User: How does a binder grip a site where greasy side chains and exposed strand backbone lie among acidic residues? The target is an iron-sulfur cluster assembly accessory protein from a Nitrospirota bacterium, and the binder is a nanobody.

Target: MLKISEVAAEKAKEILKAEGKEGWGLRIFIHGSGCCGPSYGMDIDEKAAEGDQTVETNGLKVFCDSEAFASLTDKEMDFIKTEQGEGFVINNVGGTAPSCGSGCSGCED

Starting nanobody: QVQLQESGGGSVQAGGSLTLSCAASGYTFRFYHMGWFRQAPGKENEGVAAIFSFSFTTTYADSVKGRFTISRDNAKDTVYLRMNSLKPEDTAIYYCASNWWFGWYGPEGLYWGQGTQVTVSS

Predicted structure:
Amino acid sequence: MLKISEVAAEKAKEILKAEGKEGWGLRIFIHGSGCCGPSYGMDIDEKAAEGDQTVETNGLKVFCDSEAFASLTDKEMDFIKTEQGEGFVINNVGGTAPSCGSGCSGCED
Amino acid sequence: QVQLQESGGGSVQAGGSLTLSCAASGYTFRFYHMGWFRQAPGKENEGVAAIFSFSFTTTYADSVKGRFTISRDNAKDTVYLRMNSLKPEDTAIYYCASNWWFGWYGPEGLYWGQGTQVTVSS
Repeated sequence: MLKISEVAAEKAKEILKAEGKEGWGLRIFIHGSGCCGPSYGMDIDEKAAEGDQTVETNGLKVFCDSEAFASLTDKEMDFIKTEQGEGFVINNVGGTAPSCGSGCSGCED
Repeated sequence: QVQLQESGGGSVQAGGSLTLSCAASGYTFRFYHMGWFRQAPGKENEGVAAIFSFSFTTTYADSVKGRFTISRDNAKDTVYLRMNSLKPEDTAIYYCASNWWFGWYGPEGLYWGQGTQVTVSS
């Protein structure tokens, strides 16, 4: 199942509270395919849909359909901060970026 | 259904100014980082400016620093690009893009607008 860091869970809950949706969860879904695997979309939802898998960790609920759930099984969601910006990331378990230096620099063409 | 709609493009003389707007709908705008990208004929798509959702941090391509300003209005689900001191080399189709993850590899758009043409005459 998708692993979610404490930092990522806390940040997501802050946003839900700011939207007036405390107690809701995230929805992560497959948006499309990229060179380094699927592209994921994210939004918020009040409850799971029929056939969803629900991941709950660190006080955050995440809803996924079966395809997204399977795709995320070996992934970890984190929240990183750098001098260049901040944001959520999904990495392979093991803490590396999806690129291998000469591979997918984000999204190639 | 997510939609990003650019407006404000057009033709100007070198040294002129334009402000682009991008209205977003169909998702929770506050989760998403916003960016502007451009593609000139025969060139790769290049990141122009980005503004992060959480920290207000902005980044700019070196070629536009000091001339372009990105801003966002979370109450209106809209991002702006104010372009001053325009040069002929700024001529391109400008795209608004949105992503909730922003990795080290540069802005990767999850959702993209249709684009708006900016033409700068010498």

Expert: It has to cover the nonpolar surface while giving buried polar groups new partners in place of water. At the start, binder Phe31, Phe54 and Trp100 cover hydrophobic patches, Tyr32, His33 and Trp100 hydrogen-bond to target backbone, and Arg30 pairs with target Glu19.

All structures and binding effects here are computed, not measured. Numbering runs sequentially along each chain, without an antibody scheme. Each candidate is compared with the baseline, the best design so far.

User: Briefly, what does T28R+F54H do to binding?

Expert: It greatly impairs predicted binding, so the baseline stays. Binder Thr28 touches target Glu19 and hydrogen-bonds to Asp43, while binder Phe54 nestles against target Ile15, Phe79 and Phe88. The candidate has no reliable placement, so its contacts are unknown. A more polar histidine may suit that oily patch poorly, but the long arginine could also be responsible.

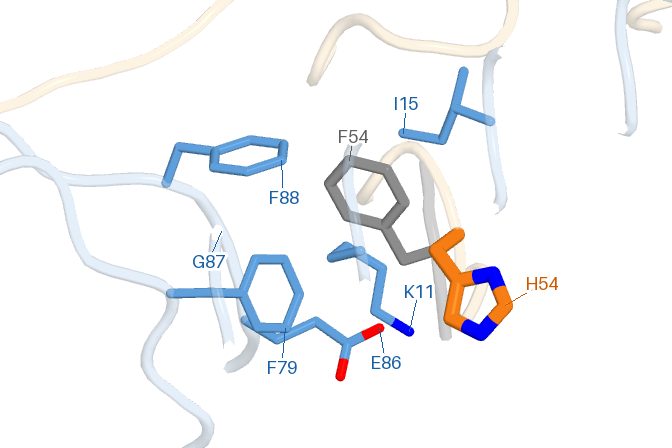
F54H laid onto the earlier pose near target Ile15, Phe79 and Phe88, with the old side chain gray, the new one orange and target residues blue. Each close-up shows one of several predicted models, with close polar atoms joined by dashes; the discussion ignores those that don't recur across predictions.

User: True or false: F52N+P107G strengthens binding.

Expert: True, predicted binding improves, and both changes enter the baseline. In CDR2, Phe52 lies against target Gln84 and Gly85. Asn52 keeps the Gly85 contact and adds a hydrogen bond to target Glu86's backbone, so a small amide may suit this polar turn. Binder position 107 has no lasting contact before or after. Elsewhere, binder Phe54 reaches target Lys11, and binder Phe102 reaches target Gln84. Neither change can take the credit alone.

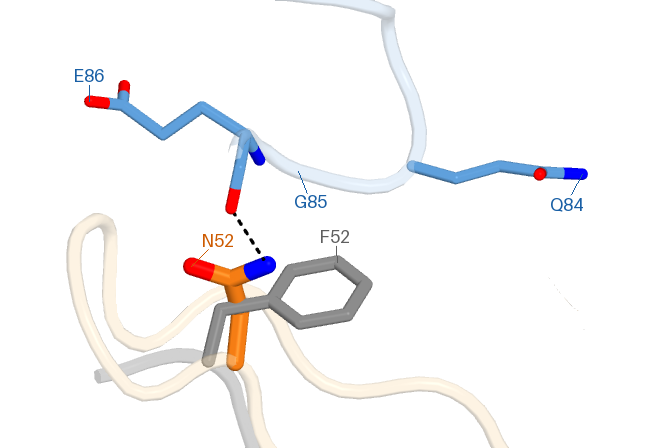
F52N beside target Gln84, Gly85 and Glu86.

User: Will the target be bound less tightly after Y27W+E108F?

Expert: Yes, less tightly in the prediction, so neither is kept. Binder Tyr27 only grazes target Asp43, whereas Trp27 meets target Ile44. Binder position 108, previously unengaged, reaches target Cys104. However, binder Thr28 loses its contact with target Glu19 and its backbone hydrogen bond to Asp43, and binder Phe31 leaves target Leu26. The added rings may come at the cost of CDR1's fit.

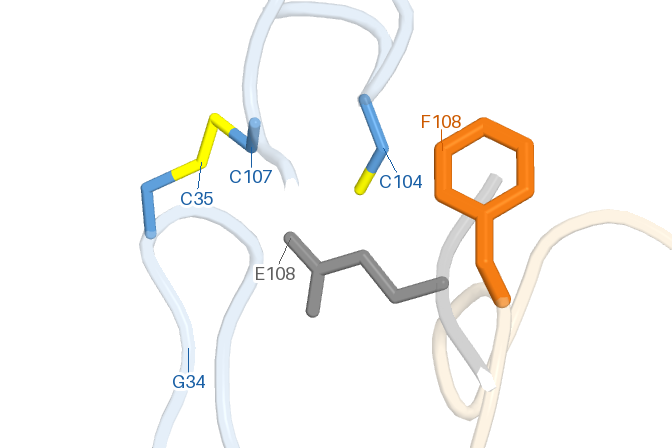
E108F with target Gly34, Cys35, Cys104 and Cys107.

User: Hypothetically, would W100Y+E108R make binding worse or better?

Expert: Much worse, as modelled, and the baseline stands. In CDR3, Trp100 hydrogen-bonds to target Tyr40's backbone and spans Met42, Met77, Phe88 and Ile90. Tyr100 bonds to the backbone of target Tyr40 and Gly41 but no longer reaches Met77, Phe88 or Ile90. Binder Arg108 gains a salt bridge to target Asp109. The new polar contacts plausibly cannot repay the lost hydrophobic burial, though this pair does not separate the changes.

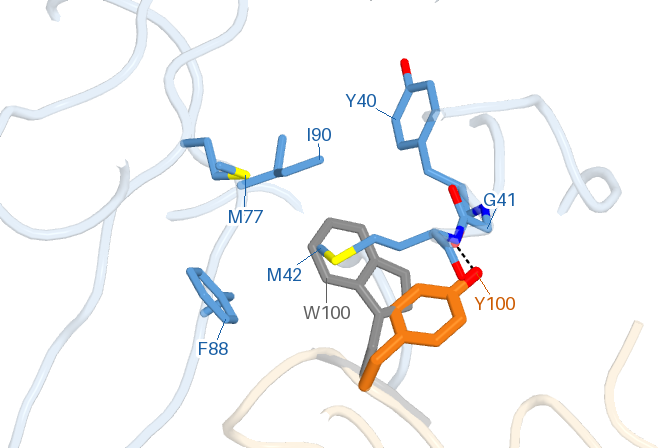
W100Y among target Tyr40, Met42, Met77, Phe88 and Ile90.

User: In brief, how does F31L+W101V affect binding?

Expert: It improves computed binding, and both changes carry forward. In CDR1, Leu31 holds target Ile15, Met42 and Ile44 while giving up phenylalanine's contacts with Leu26 and Phe88. In CDR3, Trp101 rests on target Tyr40, Val89 and Ile90, whereas Val101 just brushes Phe88 and Val89. Binder Thr28 now meets target Ile44, and binder Leu110's backbone hydrogen-bonds to target His31. Smaller side chains may let the loops settle more comfortably.

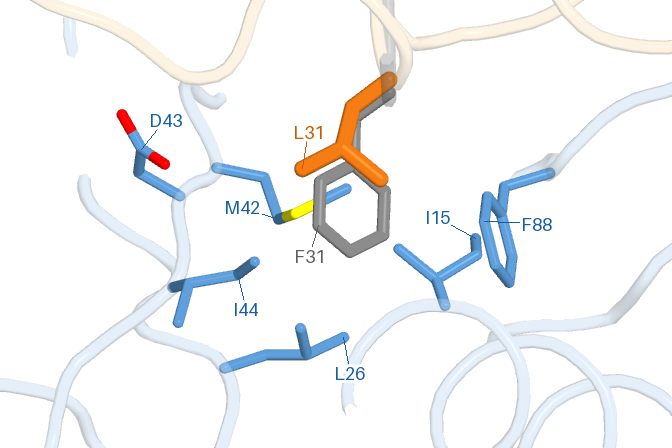
F31L near target Ile15, Leu26, Met42, Ile44 and Phe88.

User: True or false: Y27N+F54R strengthens binding.

Expert: False; predicted binding gets far weaker, and both are dropped. Binder Tyr27 hardly engages target Asp43, but binder Phe54 is surrounded by target residues including Lys11, Ile15, Phe79 and Phe88. No trustworthy pose emerges for the candidate. Burying a positive charge in that patch, near a lysine, is a likely problem, although Asn27 may contribute.

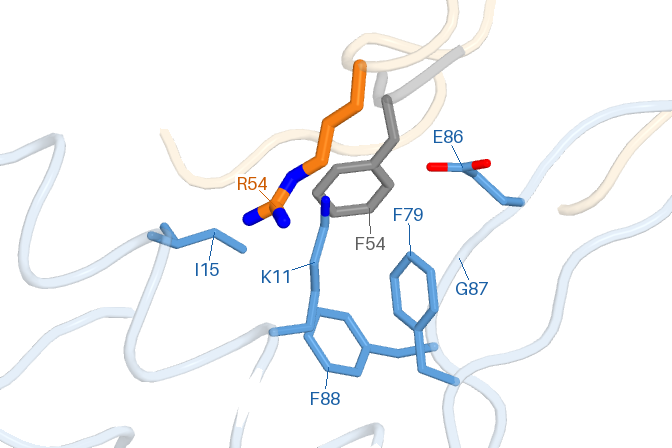
F54R laid onto the earlier pose, with target Lys11, Ile15, Phe79 and Phe88.

User: Will the target be held less tightly after W104L?

Expert: No, more tightly by prediction, so Leu104 joins the baseline. Neither side chain at this CDR3 position touches the target consistently. Binder Leu110 gains target Ser39, while binder Thr28 loses target Ile44 and its backbone hydrogen bond to Asp43. These contacts do not explain the improvement.

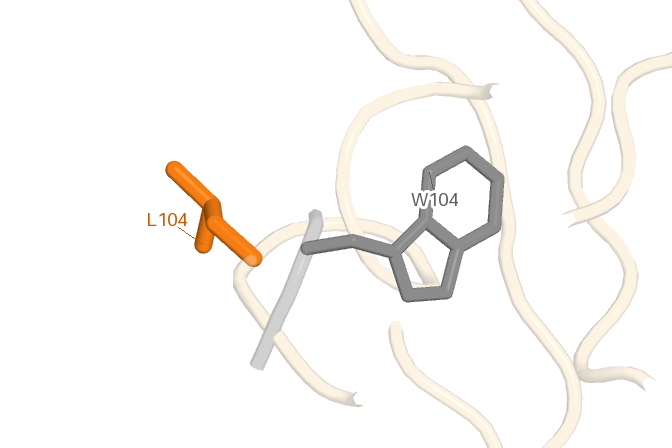
W104L with the old binder laid onto the new pose and no target residue close enough to draw.

User: Would S55N+F102M make this a worse binder or a better one?

Expert: Neither; predicted binding is about the same, and the baseline is unchanged. Binder Ser55 rests against target Glu86, whereas Asn55 only skims Gly85 and Glu86. Binder Met102 trades phenylalanine's contacts with target Gln84 and Gly85 for Val89, keeping Ile80, Glu86 and Gly87. Its main-chain hydrogen bond with target Phe88 also survives, which may help explain the tolerance.

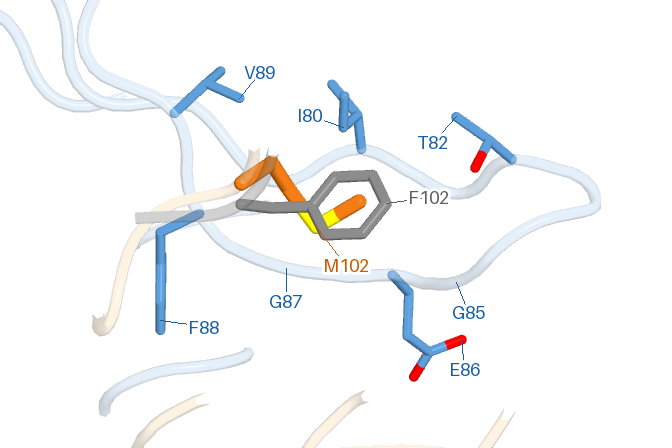
F102M alongside target Ile80, Glu86, Gly87, Phe88 and Val89.

User: Briefly, what does T57Y+W100D do?

Expert: It severely impairs modelled binding and is set aside. Binder position 57 touches target Gln84 either way. Asp100, however, retains only a glancing contact with target Tyr40, losing tryptophan's hydrogen bond and hydrophobic reach. The pose shifts, and binder Phe102 leaves target Ile80 and Gln84. A short, charged carboxylate is probably a poor match for this nonpolar surface.

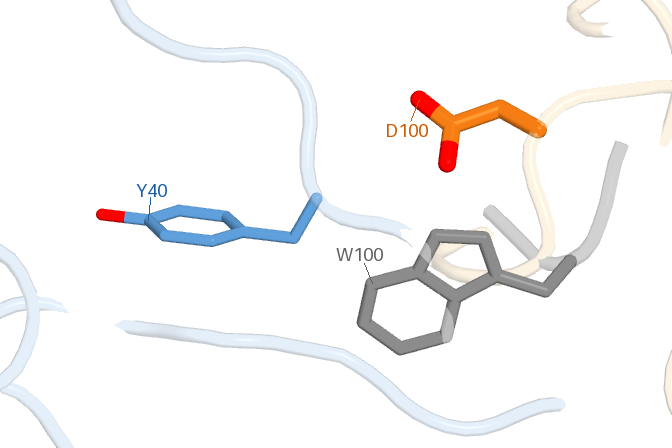
W100D near target Tyr40, with the old binder laid onto the new pose.

User: True or false: R30D strengthens binding.

Expert: False; binding is predicted to weaken, so Arg30 stays. This CDR1 arginine forms a salt bridge with target Glu19, and aspartate puts a negative charge beside that same glutamate. Turning attraction into repulsion is the likely cost.

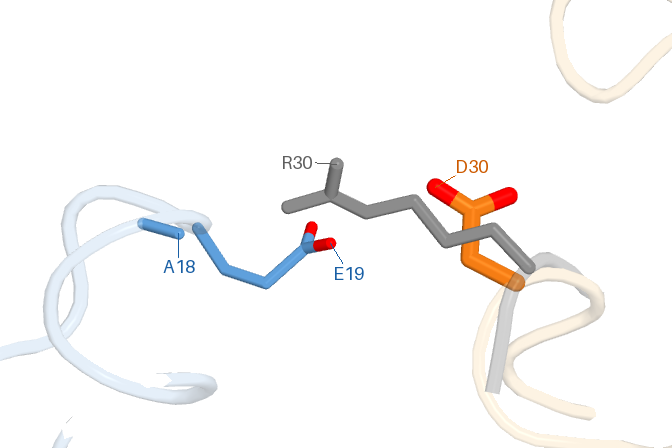
R30D beside target Ala18 and Glu19.

User: Will the target be bound less tightly after W100Y alone?

Expert: Yes, far less tightly in the prediction, and Trp100 remains. Tyrosine preserves the hydrogen bond to target Tyr40's backbone and the contacts with Gly41 and Met42, but again misses Met77, Phe88 and Ile90. Binder Phe102 also loses target Glu86 and Gly87. This change is damaging without E108R, apparently because a single ring cannot cover what the indole does.

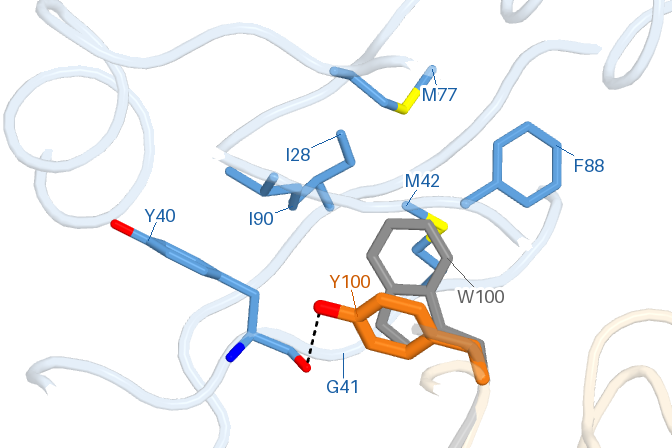
W100Y with target Ile28, Tyr40, Met42, Met77, Phe88 and Ile90.

User: Hypothetically, would F102L+Y111M be worse or better?

Expert: Much worse for computed binding, so neither is adopted. Binder Leu102 keeps the main-chain bond to target Phe88 but loses Gln84 and Gly85. Binder Met111 touches target His31, as tyrosine does. The earlier Met102 candidate loses those same contacts without penalty, so they do not explain this result. Leucine's branched shape or the missing ring at binder position 111 could matter.

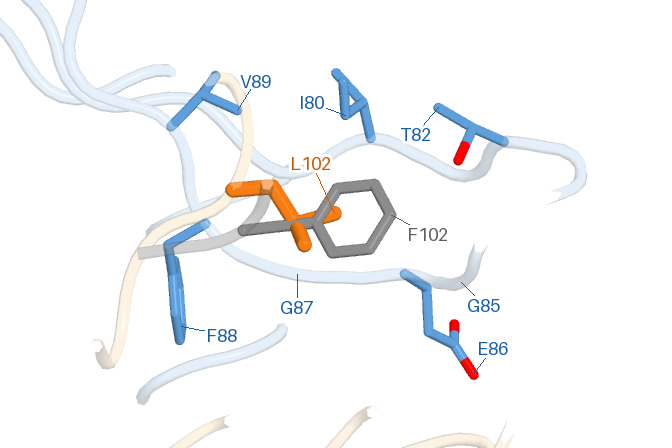
F102L near target Ile80, Gly85, Glu86, Gly87 and Phe88.

User: In short, how does H33Y affect binding?

Expert: It sharply impairs predicted binding, and His33 is retained. This CDR1 histidine makes only faint contact with target Glu86 and Gly87, while tyrosine hydrogen-bonds to their backbone and leans on Gly87. The contacts alone do not account for the loss. The larger ring may bring strain or a desolvation cost that outweighs its hydrogen bonds.

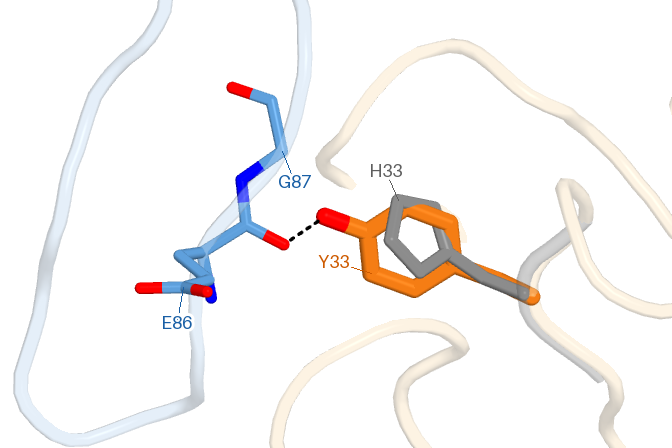
H33Y next to target Glu86 and Gly87.

User: True or false: S55G strengthens binding.

Expert: False; modelled binding gets far weaker, so Ser55 stays. Glycine loses serine's contact with target Glu86, and binder Asn52 no longer rests on target Gly85. Since Asn55 is tolerated alongside F102M despite little contact, the trouble may be glycine's flexibility loosening CDR2.

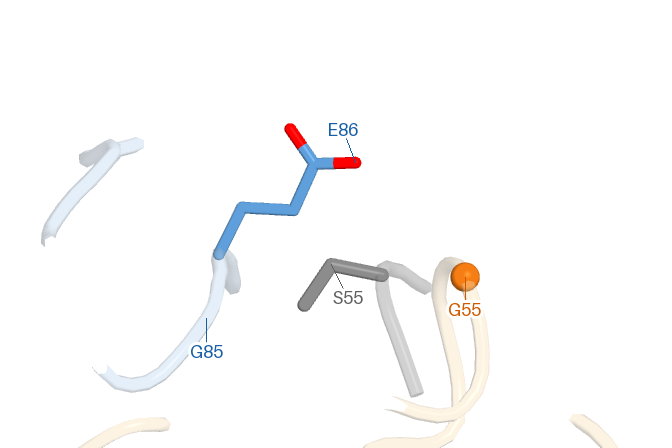
S55G beside target Gly85 and Glu86.

User: Will the target be held less tightly after W100F?

Expert: Yes, much less tightly by prediction, and the baseline holds. Binder Phe100 still touches target Met42, Phe88 and Ile90, but loses Tyr40, Gly41, Met77 and the backbone hydrogen bond. Tyrosine keeps that bond, and phenylalanine keeps more of the hydrophobic contact, yet both fare badly. Tryptophan seems favored because it does both jobs.

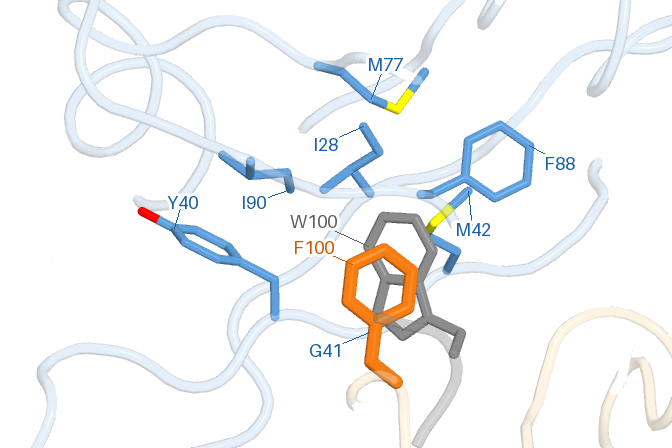
W100F among target Tyr40, Gly41, Met42, Met77, Phe88 and Ile90.

User: Would W100H+F102L make binding worse or better?

Expert: Far worse, as predicted, and neither is kept. Binder His100 touches only target Met42 and bonds to its backbone. The pose shifts, and binder Leu102 moves onto target Tyr40, Gly41, Phe88 and Ile90, losing its main-chain bond with Phe88. Binder Leu110 also leaves target Ser39 and Tyr40. Leucine appears to slide into space vacated by tryptophan without making up for it.

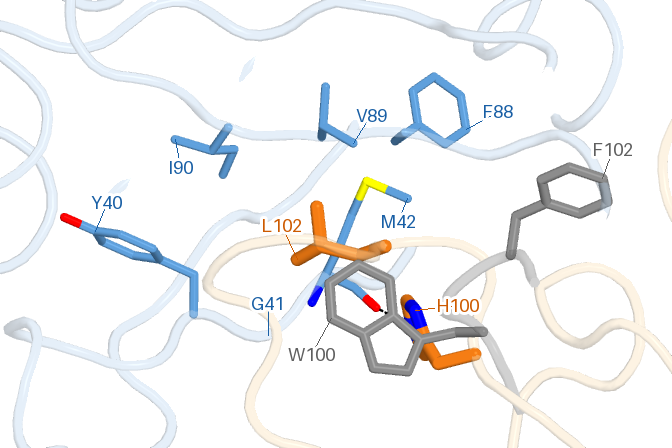
W100H+F102L near target Tyr40, Met42, Phe88 and Ile90, with the old binder laid onto the new pose.

User: Which design is best overall?

Expert: It is the one carrying F31L+F52N+W101V+W104L+P107G. It is predicted to bind far better than the start, with a confidently modelled interface.

Final nanobody: QVQLQESGGGSVQAGGSLTLSCAASGYTFRLYHMGWFRQAPGKENEGVAAINSFSFTTTYADSVKGRFTISRDNAKDTVYLRMNSLKPEDTAIYYCASNWVFGLYGGEGLYWGQGTQVTVSS

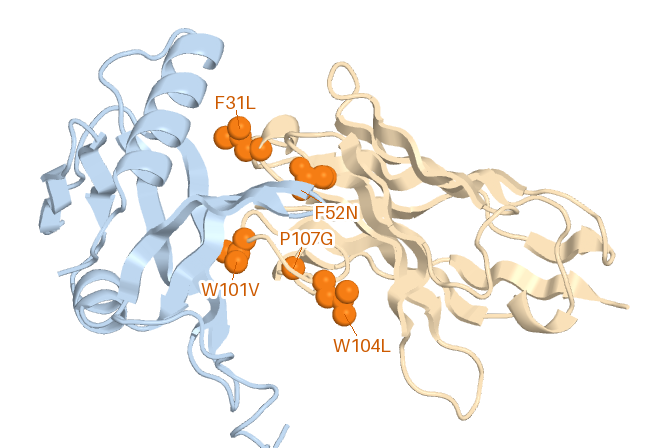
The whole final complex, with the target pale blue, the binder pale orange and side chains that differ from the start as orange spheres.

User: What does this target want from a binder?

Expert: The predictions favor a hydrophobic center bordered by hydrogen bonds to target backbone. The clearest preference is for binder Trp100, which bonds to target Tyr40 while covering Met42, Met77, Phe88 and Ile90. Binder Leu31 and Phe54 supply nonpolar cover around target Ile15, though the evidence for both comes from paired changes. Binder Phe102 pairs its backbone with target Phe88, and methionine appears tolerable in its place.

Around that center, the predictions favor a positive binder Arg30 opposite target Glu19, and modest polar side chains, binder His33, Asn52 and Ser55, near target Glu86. The best design also keeps binder Tyr32 bonded to target Met42's backbone, and binder Leu110 and Tyr111 against target His31.

In the binder, the predictions discourage shrinking Trp100, an acid at 30, tyrosine at 33, glycine at 55 and probably polar or charged residues at 54. Extra contacts are no guarantee of improvement: every retained change makes a side chain smaller while leaving the central tryptophan in place.